# Fitting a helical minibinder to a leucine and tyrosine patch

A surface that mixes exposed hydrophobic side chains with charged and polar ones poses a double problem: a binder must cover the greasy part without stripping water from polar groups that it cannot pair with. The target here, a bacterial dinitrogenase iron-molybdenum cofactor biosynthesis domain-containing protein, offers such a site.

Target sequence: MNKSPTSLISHISWGRMEVTNNGETYQFKDCKVWPGGAKEWDWRLTGTRHQPGIQPADIEEILAQGIEFIVLSRGMQLMLQTCPETEELLRQSGIEYYIGHTKLAVDLFNSLMKQGKKVGGIFHSTC

Starting minibinder, 64 residues: QNYEDEEGAIKVIKIMIRNAKNPEDYLEALIFLLKYGDIDDKKTQKLMKEIIKKFFEAIKKEKQ

Predicted structure:
């Protein structure tokens, strides 16, 4: 039986996330995740900081996967913000989004993925 | 709940319910509610009742 590619976040704790797709598990501190894929999120590449937060450039790769919903984590202590420009990009693209604590973002991501939604996520597992 | 407030958990539950289709989807929303929700809060109790109602509606639909 053919199934759409999926990714599930199989572990979340301070400073460590595990993403499982196709029976393979990958470990990250910060990551970008989409159906069937995951990669390290390196804040240095775009110059992201906790404030003003996640930038459009941080999520472009995820949006390119054709997702219909994206979760943006705020970190385990809610220190990470999301730039207004990033929210505006999402609204203009017609993509639904949730911004919140990393554990809640993880649970929502997994739930939507299991429901068959094309969901992406960008996750920060520390502050 | 120093890392999340009740309003944040309610928002997630509403998203889960909005996108749910199968009985197990509603069960996951209920588990999430019990994990993060304040069961003594009226908003949380209202959502719990809604989830239970939709779960049984989904059960009936699956038997068709």
């Amino acid at each position: 039986m053919n199934k759409s590619p999926t990714s599930l976040i199989s572990h979340i704790s301070w400073g460590r996330m595990e993403v499982t797709n196709n029976g393979e598990t990958y470990q990250f501190k910060d990551c970008k995740v989409w159906p069937g894929g995951a990669k390290e999120w390196d804040w240095r590449l775009t110059g992201t900081r906790h404030q003003p937060g996640i930038q459009p450039a941080d999520i472009e790769e995820i949006l390119a996967q054709g997702i219909e919903f994206i979760v943006l984590s705020r970190g385990m202590q809610l220190m990470l913000q999301t730039c207004p420009e990033t929210e505006e990009l999402l609204r203009q693209s017609g993509i639904e989004y949730y911004i919140g604590h990393t554990k809640l973002a993880v649970d929502l991501f997994n739930s939507l993925m299991k429901q068959g939604k094309k969901v992406g996520g960008i996750f920060h597992s520390t502050c | 709940q120093n890392y999340e407030d009740e309003e944040g958990a309610i928002k997630v539950i509403k998203i889960m319910i909005r996108n749910a289709k199968n009985p197990e989807d509603y069960l996951e929303a209920l588990i999430f509610l019990l994990k993060y929700g304040d069961i003594d809060d009226k908003k949380t109790q209202k959502l719990m009742k809604e989830i239970i109602k939709k779960f049984f509606e989904a059960i009936k639909k699956e038997k068709q």

All structures and effects on binding described here come from computation, not from experiment.

On the target, helical Leu104, Leu108 and Leu112 join strand residues Phe69 and Tyr98 to form the hydrophobic patch, with Glu96, Asp107 and Gln115 among its polar neighbours. The binder's first helix lays Lys11, Val12, Ile15 and Met16 on the patch and pairs Arg18 with target Glu96. Its second helix brings Phe32 and Tyr36 up to target Asp107. Each trial edits the best binder so far, called the reference, and is compared with it.

## Trial 1: G8V

G8V is predicted to weaken binding. Gly8, in the first helix, only grazes target Tyr98 and Leu104. Valine rests against both, but binder Lys11 loses its contact with Tyr98. A side chain that branches so near the backbone may fit awkwardly here. The starting design remains the reference.

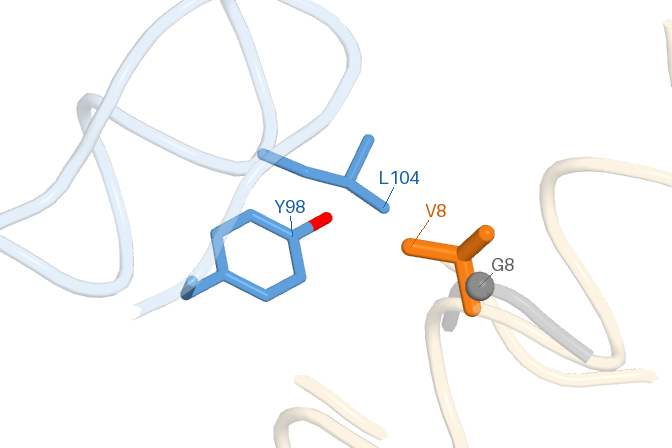
G8V beside target Tyr98 and Leu104, with the old side chain in gray, the new one in orange and target residues in blue. Each close-up shows one of several predicted models, with close polar atoms joined by dashes; some don't hold up in repeat predictions, and the text doesn't count them.

## Trial 2: Y3E

With Y3E, predicted binding is essentially unchanged. Tyr3, in a loop at the binder's N-terminus, leans on target His101, whereas glutamate finds no lasting partner. The ring's contact seems to contribute little. The edit is not kept.

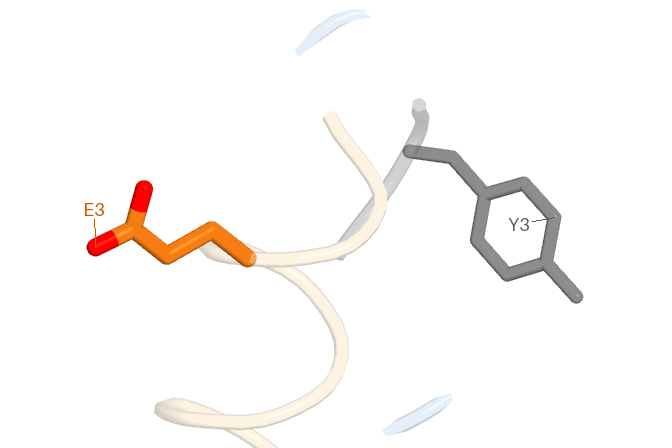
Y3E, with the old binder laid onto the new pose and no target residue near enough to draw.

## Trial 3: A20L and E28Q

With A20L and E28Q together, the design is less likely to bind, by the model. In the reference, loop residue Ala20 brushes target Gln115, and Glu28 of the second helix lightly touches target Ser111 and Lys114. The variant cannot be placed reliably on the target, so there are no new contacts to explain the result. Both edits are dropped.

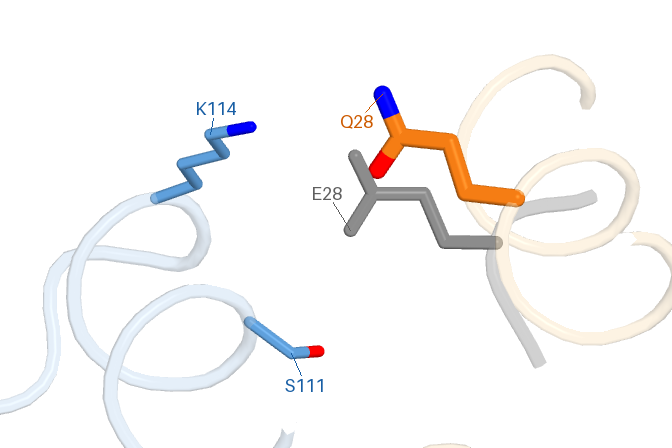
E28Q with target Ser111 and Lys114.

## Trial 4: G8Q

G8Q makes predicted binding much stronger. Where glycine hardly reaches the target, glutamine forms a hydrogen bond with target Tyr98. Elsewhere, binder Met16 gains a contact with target Asp107, while binder Asn19 loses its packing against target Leu112 and Lys117 and its hydrogen bond to the latter.

Compare this with valine at the same position. Glutamine is slender near the backbone and carries an amide at its tip, so it can plausibly reach a polar partner without crowding its neighbours. The G8Q design becomes the reference.

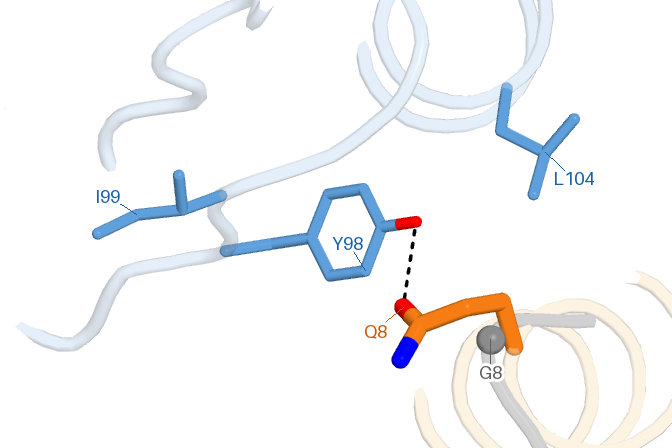
G8Q with target Tyr98, Ile99 and Leu104.

## Trial 5: N19S and Y26F

The pair N19S and Y26F is expected to enhance affinity. Asn19, in the first helix, now only skims target Gln115 and Lys117, and the shorter serine makes a hydrogen bond to Gln115. Position 26, in the second helix, has no persistent contact with the target as either tyrosine or phenylalanine. The new bond is the visible change, but removing the tyrosine hydroxyl could matter within the binder, so neither edit can take sole credit.

Both are carried forward with G8Q. In this new reference, the backbone of binder Met16 also bonds to target Gln115, and binder Glu4 and Lys35 form salt bridges with target Arg74 and Asp107, respectively.

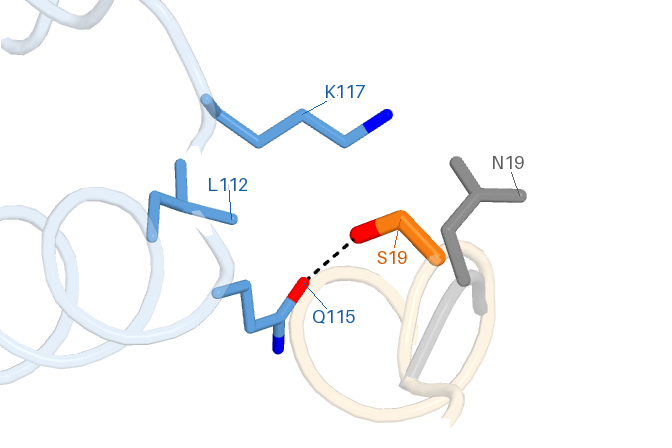
N19S with target Leu112, Gln115 and Lys117.

## Trial 6: V12A and I59K

V12A with I59K leaves predicted binding about where it was. Val12 touches target Tyr98 and Leu108, and alanine keeps only Tyr98. Position 59, in the third helix, stays out of the interface. Binder Gln8 now bonds to Tyr98 through its backbone instead of its side chain, and binder Tyr36 gains packing and a hydrogen bond at target Lys103. These changes may offset the loss, and neither edit is kept.

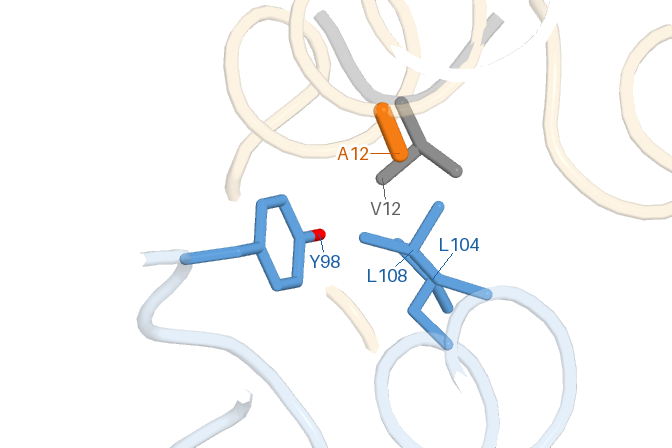
V12A with target Tyr98, Leu104 and Leu108.

## Trial 7: K11E and Y36H

After K11E and Y36H, predicted binding is weaker. Glutamate lies against target Tyr98 as Lys11 does, and histidine preserves Tyr36's contact with target Leu104 and hydrogen bond to target Asp107. The differences appear elsewhere: binder Gln8 trades Tyr98 for the backbone of target His101, and binder Met16 loses its bond to target Gln115. This trial alone cannot separate the charge reversal from the ring change. The reference stands.

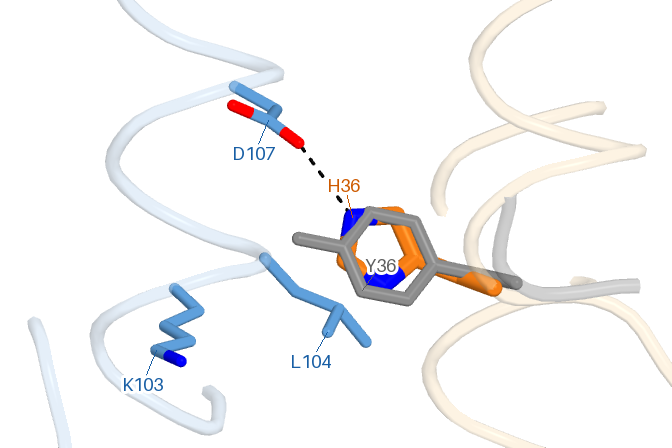
Y36H with target Lys103, Leu104 and Asp107.

## Trial 8: Q8S and F32L

Combining Q8S and F32L is predicted to weaken binding greatly. Serine lacks Gln8's hydrogen bond to target Tyr98 and merely grazes target Leu104. Leucine keeps Phe32's contact with target Asp107 but not with Leu104. Binder Lys11 also leaves Tyr98, and the salt bridges from binder Glu4 and Lys35 disappear. Shortening side chains on both helices probably loosens the whole interface, though each edit's share is unknown. Both are discarded.

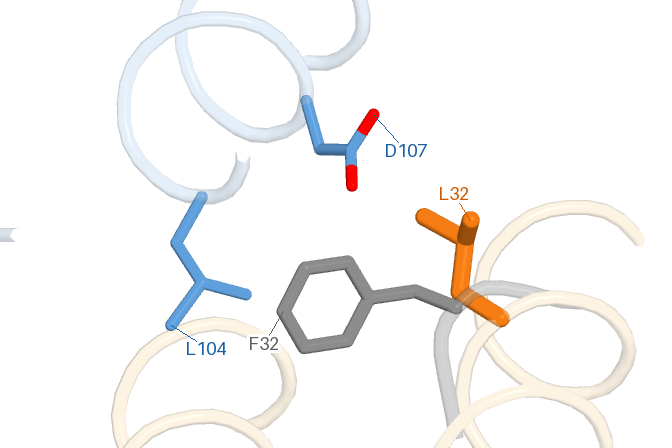
F32L with target Leu104 and Asp107.

## Trial 9: S19Q and Y36W

S19Q plus Y36W is expected to reduce affinity. Gln19 gives up serine's bond to target Gln115, bonding instead to target Glu96 and Lys117 and touching Leu112. Tryptophan retains Tyr36's contacts and adds target Lys103. Meanwhile binder Met16 loses its contact with target Ser111 and its bond to Gln115. The larger side chains may win their new partners at the cost of the first helix's seating. Neither edit is retained.

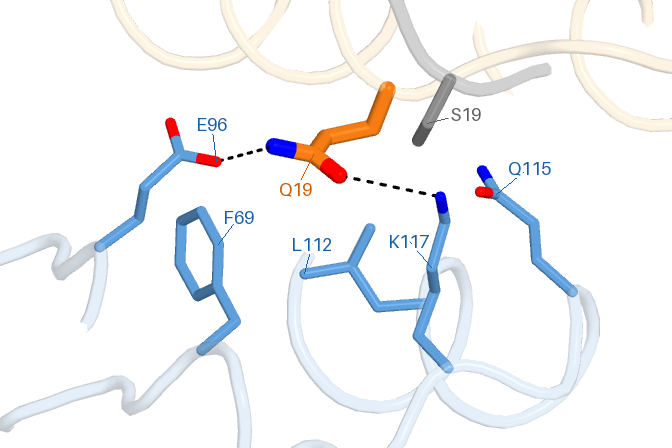
S19Q with target Phe69, Glu96, Leu112, Gln115 and Lys117.

## Trial 10: E28W and F32K

A design carrying E28W and F32K is less likely to bind, by the model. Trp28 settles against target Ser111, where glutamate only brushes Lys114. Lys32 forms a salt bridge with target Asp107 but loses phenylalanine's contact with Leu104, and binder Ser19 loses its bond to target Gln115.

An exposed salt bridge competes with water and may be poor compensation for hydrophobic cover. Both replacements of Phe32 lose the Leu104 contact, although each comes with a second edit. The reference is unchanged.

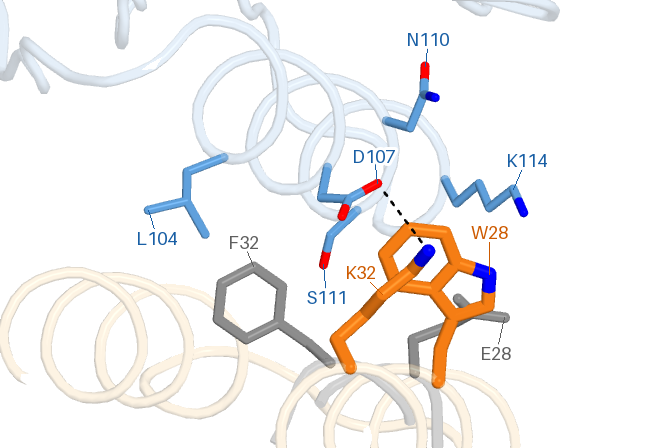
F32K and E28W with target Leu104, Asp107, Asn110, Ser111 and Lys114.

## Trial 11: K11E

With K11E alone, predicted binding is much weaker. Either side chain lies against target Tyr98. Binder Met16 loses its bond to target Gln115, while binder Gln8 gains one to the backbone of target His101 and binder Tyr36 adds packing against target Asp107.

These shifts do not readily explain so large a drop. Charge is a reasonable suspect, since target Glu96 lies two residues from Tyr98 and could repel a carboxylate. The edit is rejected.

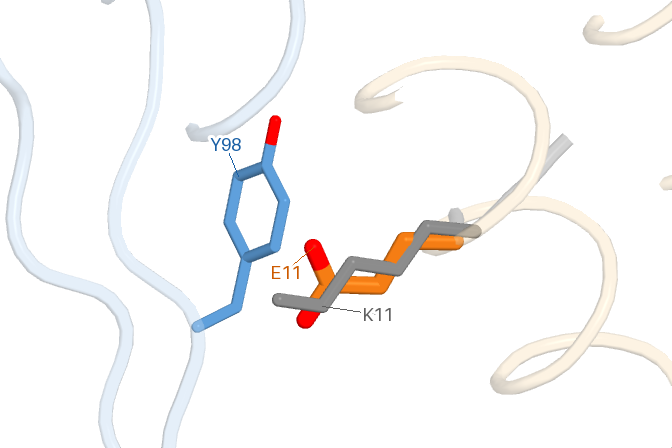
K11E with target Tyr98.

## Trial 12: Y36H

Y36H by itself makes no appreciable difference to predicted binding. Like tyrosine, histidine offers a flat ring to target Leu104 and a hydrogen bond to target Asp107. Binder Glu4 exchanges its salt bridge with target Arg74 for contact with Leu104. The two single edits point to K11E as the liability in trial 7, though they do not explain why the pair suffers less than K11E alone. Tyr36 stays.

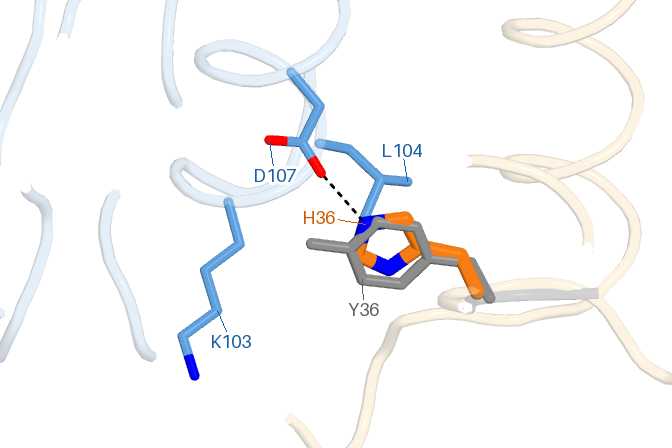
Y36H beside target Lys103, Leu104 and Asp107.

## Trial 13: Y3D and A20Y

Y3D and A20Y make the design far less likely to bind, by the model. In the reference, Tyr3 touches target His101, Lys103 and Leu104, and Ala20 just reaches target Gln115. The variant has no dependable docked arrangement, so its contacts cannot be read. This also happens with the pair containing A20L, which suggests that bulk at position 20 is poorly tolerated, but neither trial isolates it. Both edits are dropped.

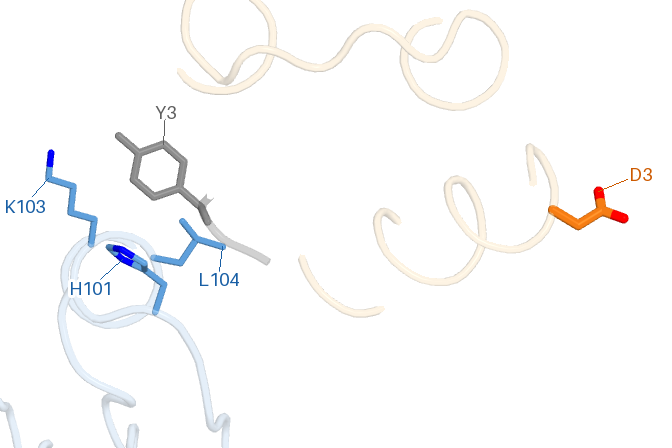
Y3D, with the variant laid onto the earlier design's pose, beside target His101, Lys103 and Leu104.

## Trial 14: V12A

On its own, V12A leaves expected affinity about level. Alanine again keeps target Tyr98 and lets go of Leu108. Binder Gln8 bonds to Tyr98 through its backbone instead of its side chain and touches target Gly100, and binder Tyr36 bonds to the backbone of target Lys103. Binder Met16 loses its links to target Ser111 and Gln115. The smaller residue seems to permit a different but equivalent seating. Val12 stays.

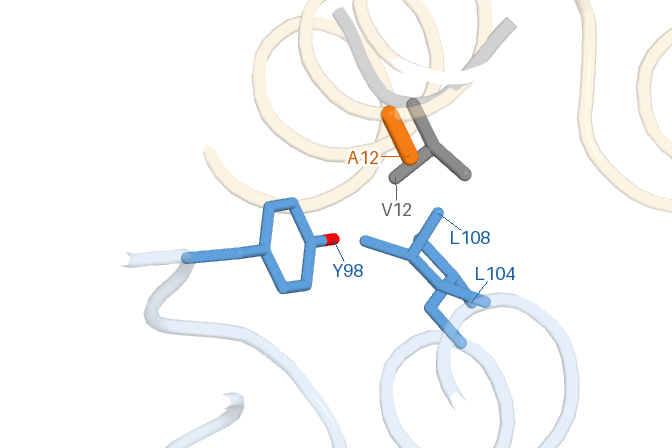
V12A beside target Tyr98, Leu104 and Leu108.

## Trial 15: V12I

V12I is expected to reduce affinity sharply. Isoleucine keeps valine's contacts with target Tyr98 and Leu108 and adds Leu104, while binder Tyr36 gains packing against target Asp107. Binder Met16 loses its bond to target Gln115, but V12A loses that too without penalty.

The contacts alone therefore do not explain the result. Since alanine is tolerated, a likely reading is that valine already fills the available space and one more carbon props the helix away from its preferred position. The edit is not kept.

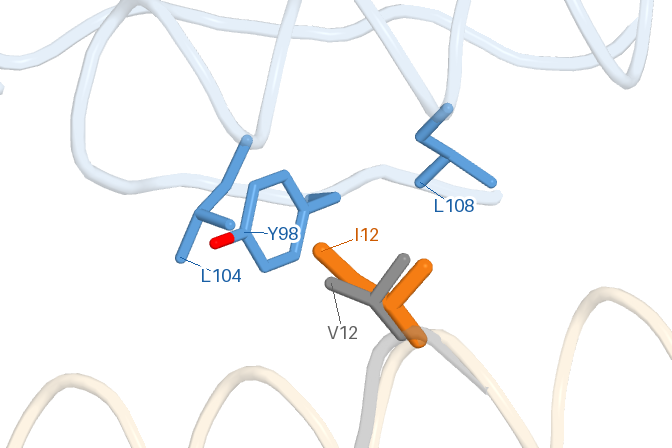
V12I with target Tyr98, Leu104 and Leu108.

## Trial 16: Q8F and R18K

With Q8F and R18K, predicted binding is far weaker. Phenylalanine meets target Leu78, and Gln8's hydrogen bond to target Tyr98 is gone. Lysine preserves Arg18's salt bridge with target Glu96. Binder Met16 loses its hold on target Leu108, Ser111 and Gln115. A bulky ring displacing the first helix would fit these changes, though a cost from R18K cannot be excluded. The reference stands.

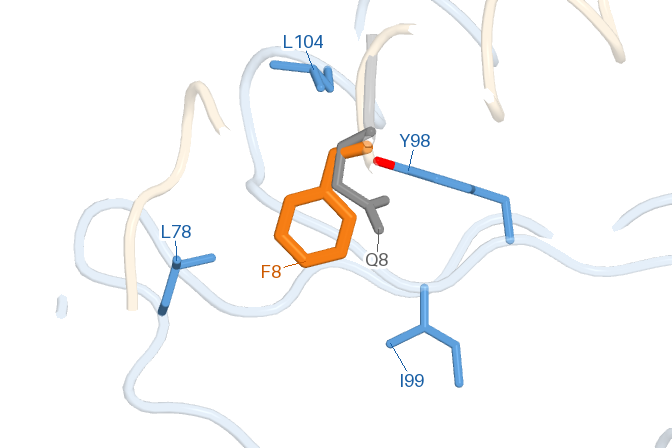
Q8F with target Leu78, Tyr98, Ile99 and Leu104.

## Trial 17: Y3L

Y3L is predicted neither to strengthen nor to weaken binding noticeably. Leucine maintains none of tyrosine's contacts with target His101, Lys103 and Leu104. Binder Glu4 also loses its salt bridge to target Arg74, and binder Tyr36 its hydrogen bond to target Asp107. As with Y3E, this loop position appears to bear little load. The edit is not adopted.

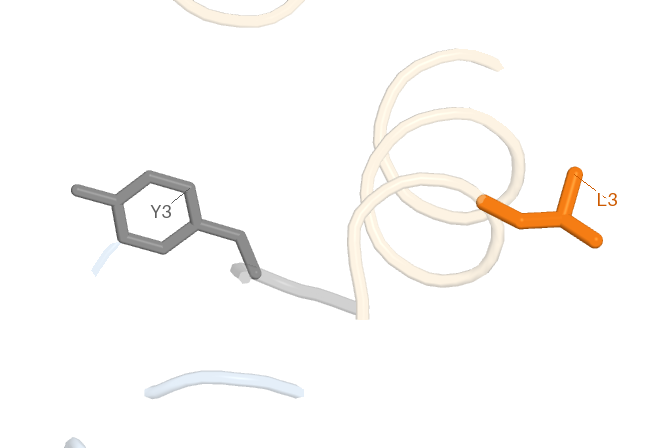
Y3L, with the old binder laid onto the new pose and no target residue close enough to show.

## Trial 18: D38N

After D38N, predicted binding is much the same. Neither aspartate nor asparagine at this loop position engages the target consistently, so removing the charge plausibly matters little. Binder Tyr36 gains a bond to the backbone of target Lys103 and packing against target Asp107, without evident benefit. Asp38 stays.

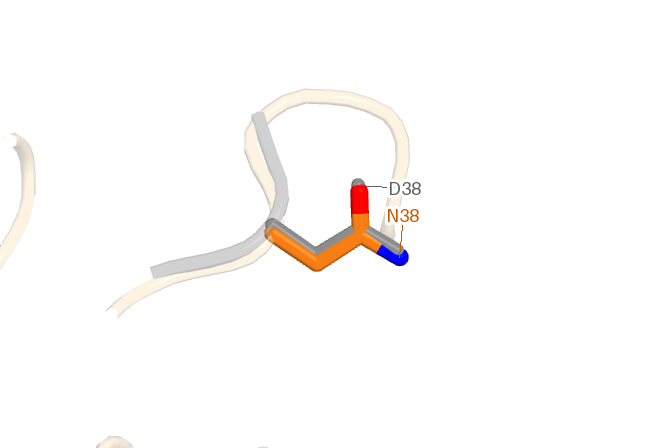
D38N, with no target residue near enough to draw.

## Trial 19: Y3E and V12A

With Y3E and V12A combined, the design is about as likely to bind as the reference, by the model. Glu3 gives up tyrosine's contacts, and Ala12 keeps target Tyr98 but not Leu108. Binder Gln8 again switches to a backbone bond with Tyr98, also touching target Gly100 and bonding to the backbone of target His101, while binder Met16 loses target Ser111 and Gln115. Gains and losses seem to balance, and neither edit is carried forward.

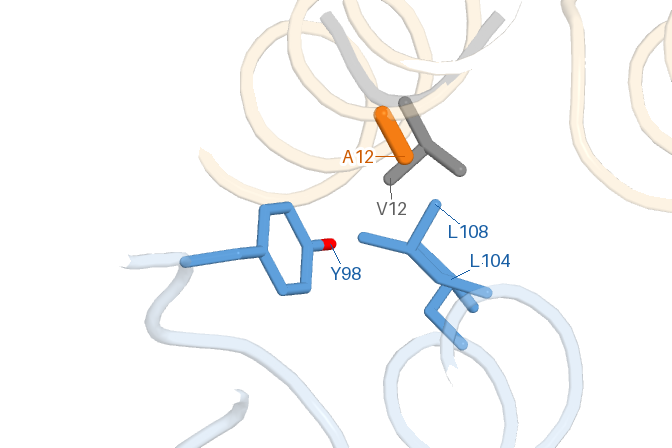
V12A among target Tyr98, Leu104 and Leu108.

## The final design

The best design overall is the reference from trial 5, carrying G8Q, N19S and Y26F. Its predicted binding is much stronger than that of the starting design, and its interface is modelled with confidence.

Final sequence: QNYEDEEQAIKVIKIMIRSAKNPEDFLEALIFLLKYGDIDDKKTQKLMKEIIKKFFEAIKKEKQ

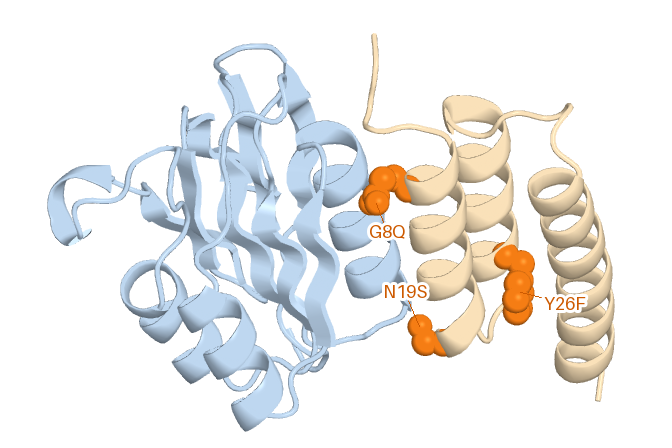
The whole final complex, with the target in pale blue, the binder in pale orange and the side chains that differ from the start as orange spheres.

## What this target wants from a binder

The predictions favor a first helix fitted closely around target Tyr98. The clearest preferences, each backed by a single edit, are glutamine at binder position 8, lysine over glutamate at 11, and a residue no larger than valine at 12. Binder Ile15 and Met16 cover the hydrophobic patch and Arg18 pairs with target Glu96, though no trial isolates their contributions. Serine at 19, bonded to target Gln115, is favored in company with Phe26.

On the second helix, the predictions favor rings over target Leu104: phenylalanine at 32, on the evidence of paired edits, and tyrosine or histidine at 36, where either can also bond to target Asp107. Binder position 3 accepts glutamate or leucine, and position 38 accepts asparagine.

The models argue against valine at 8, glutamate at 11 and isoleucine at 12, and more tentatively against serine or phenylalanine at 8 and bulk at 20. Added contact often accompanies weaker predicted binding at this site, so a side chain's size, reach and charge are better guides than how much of the target it touches.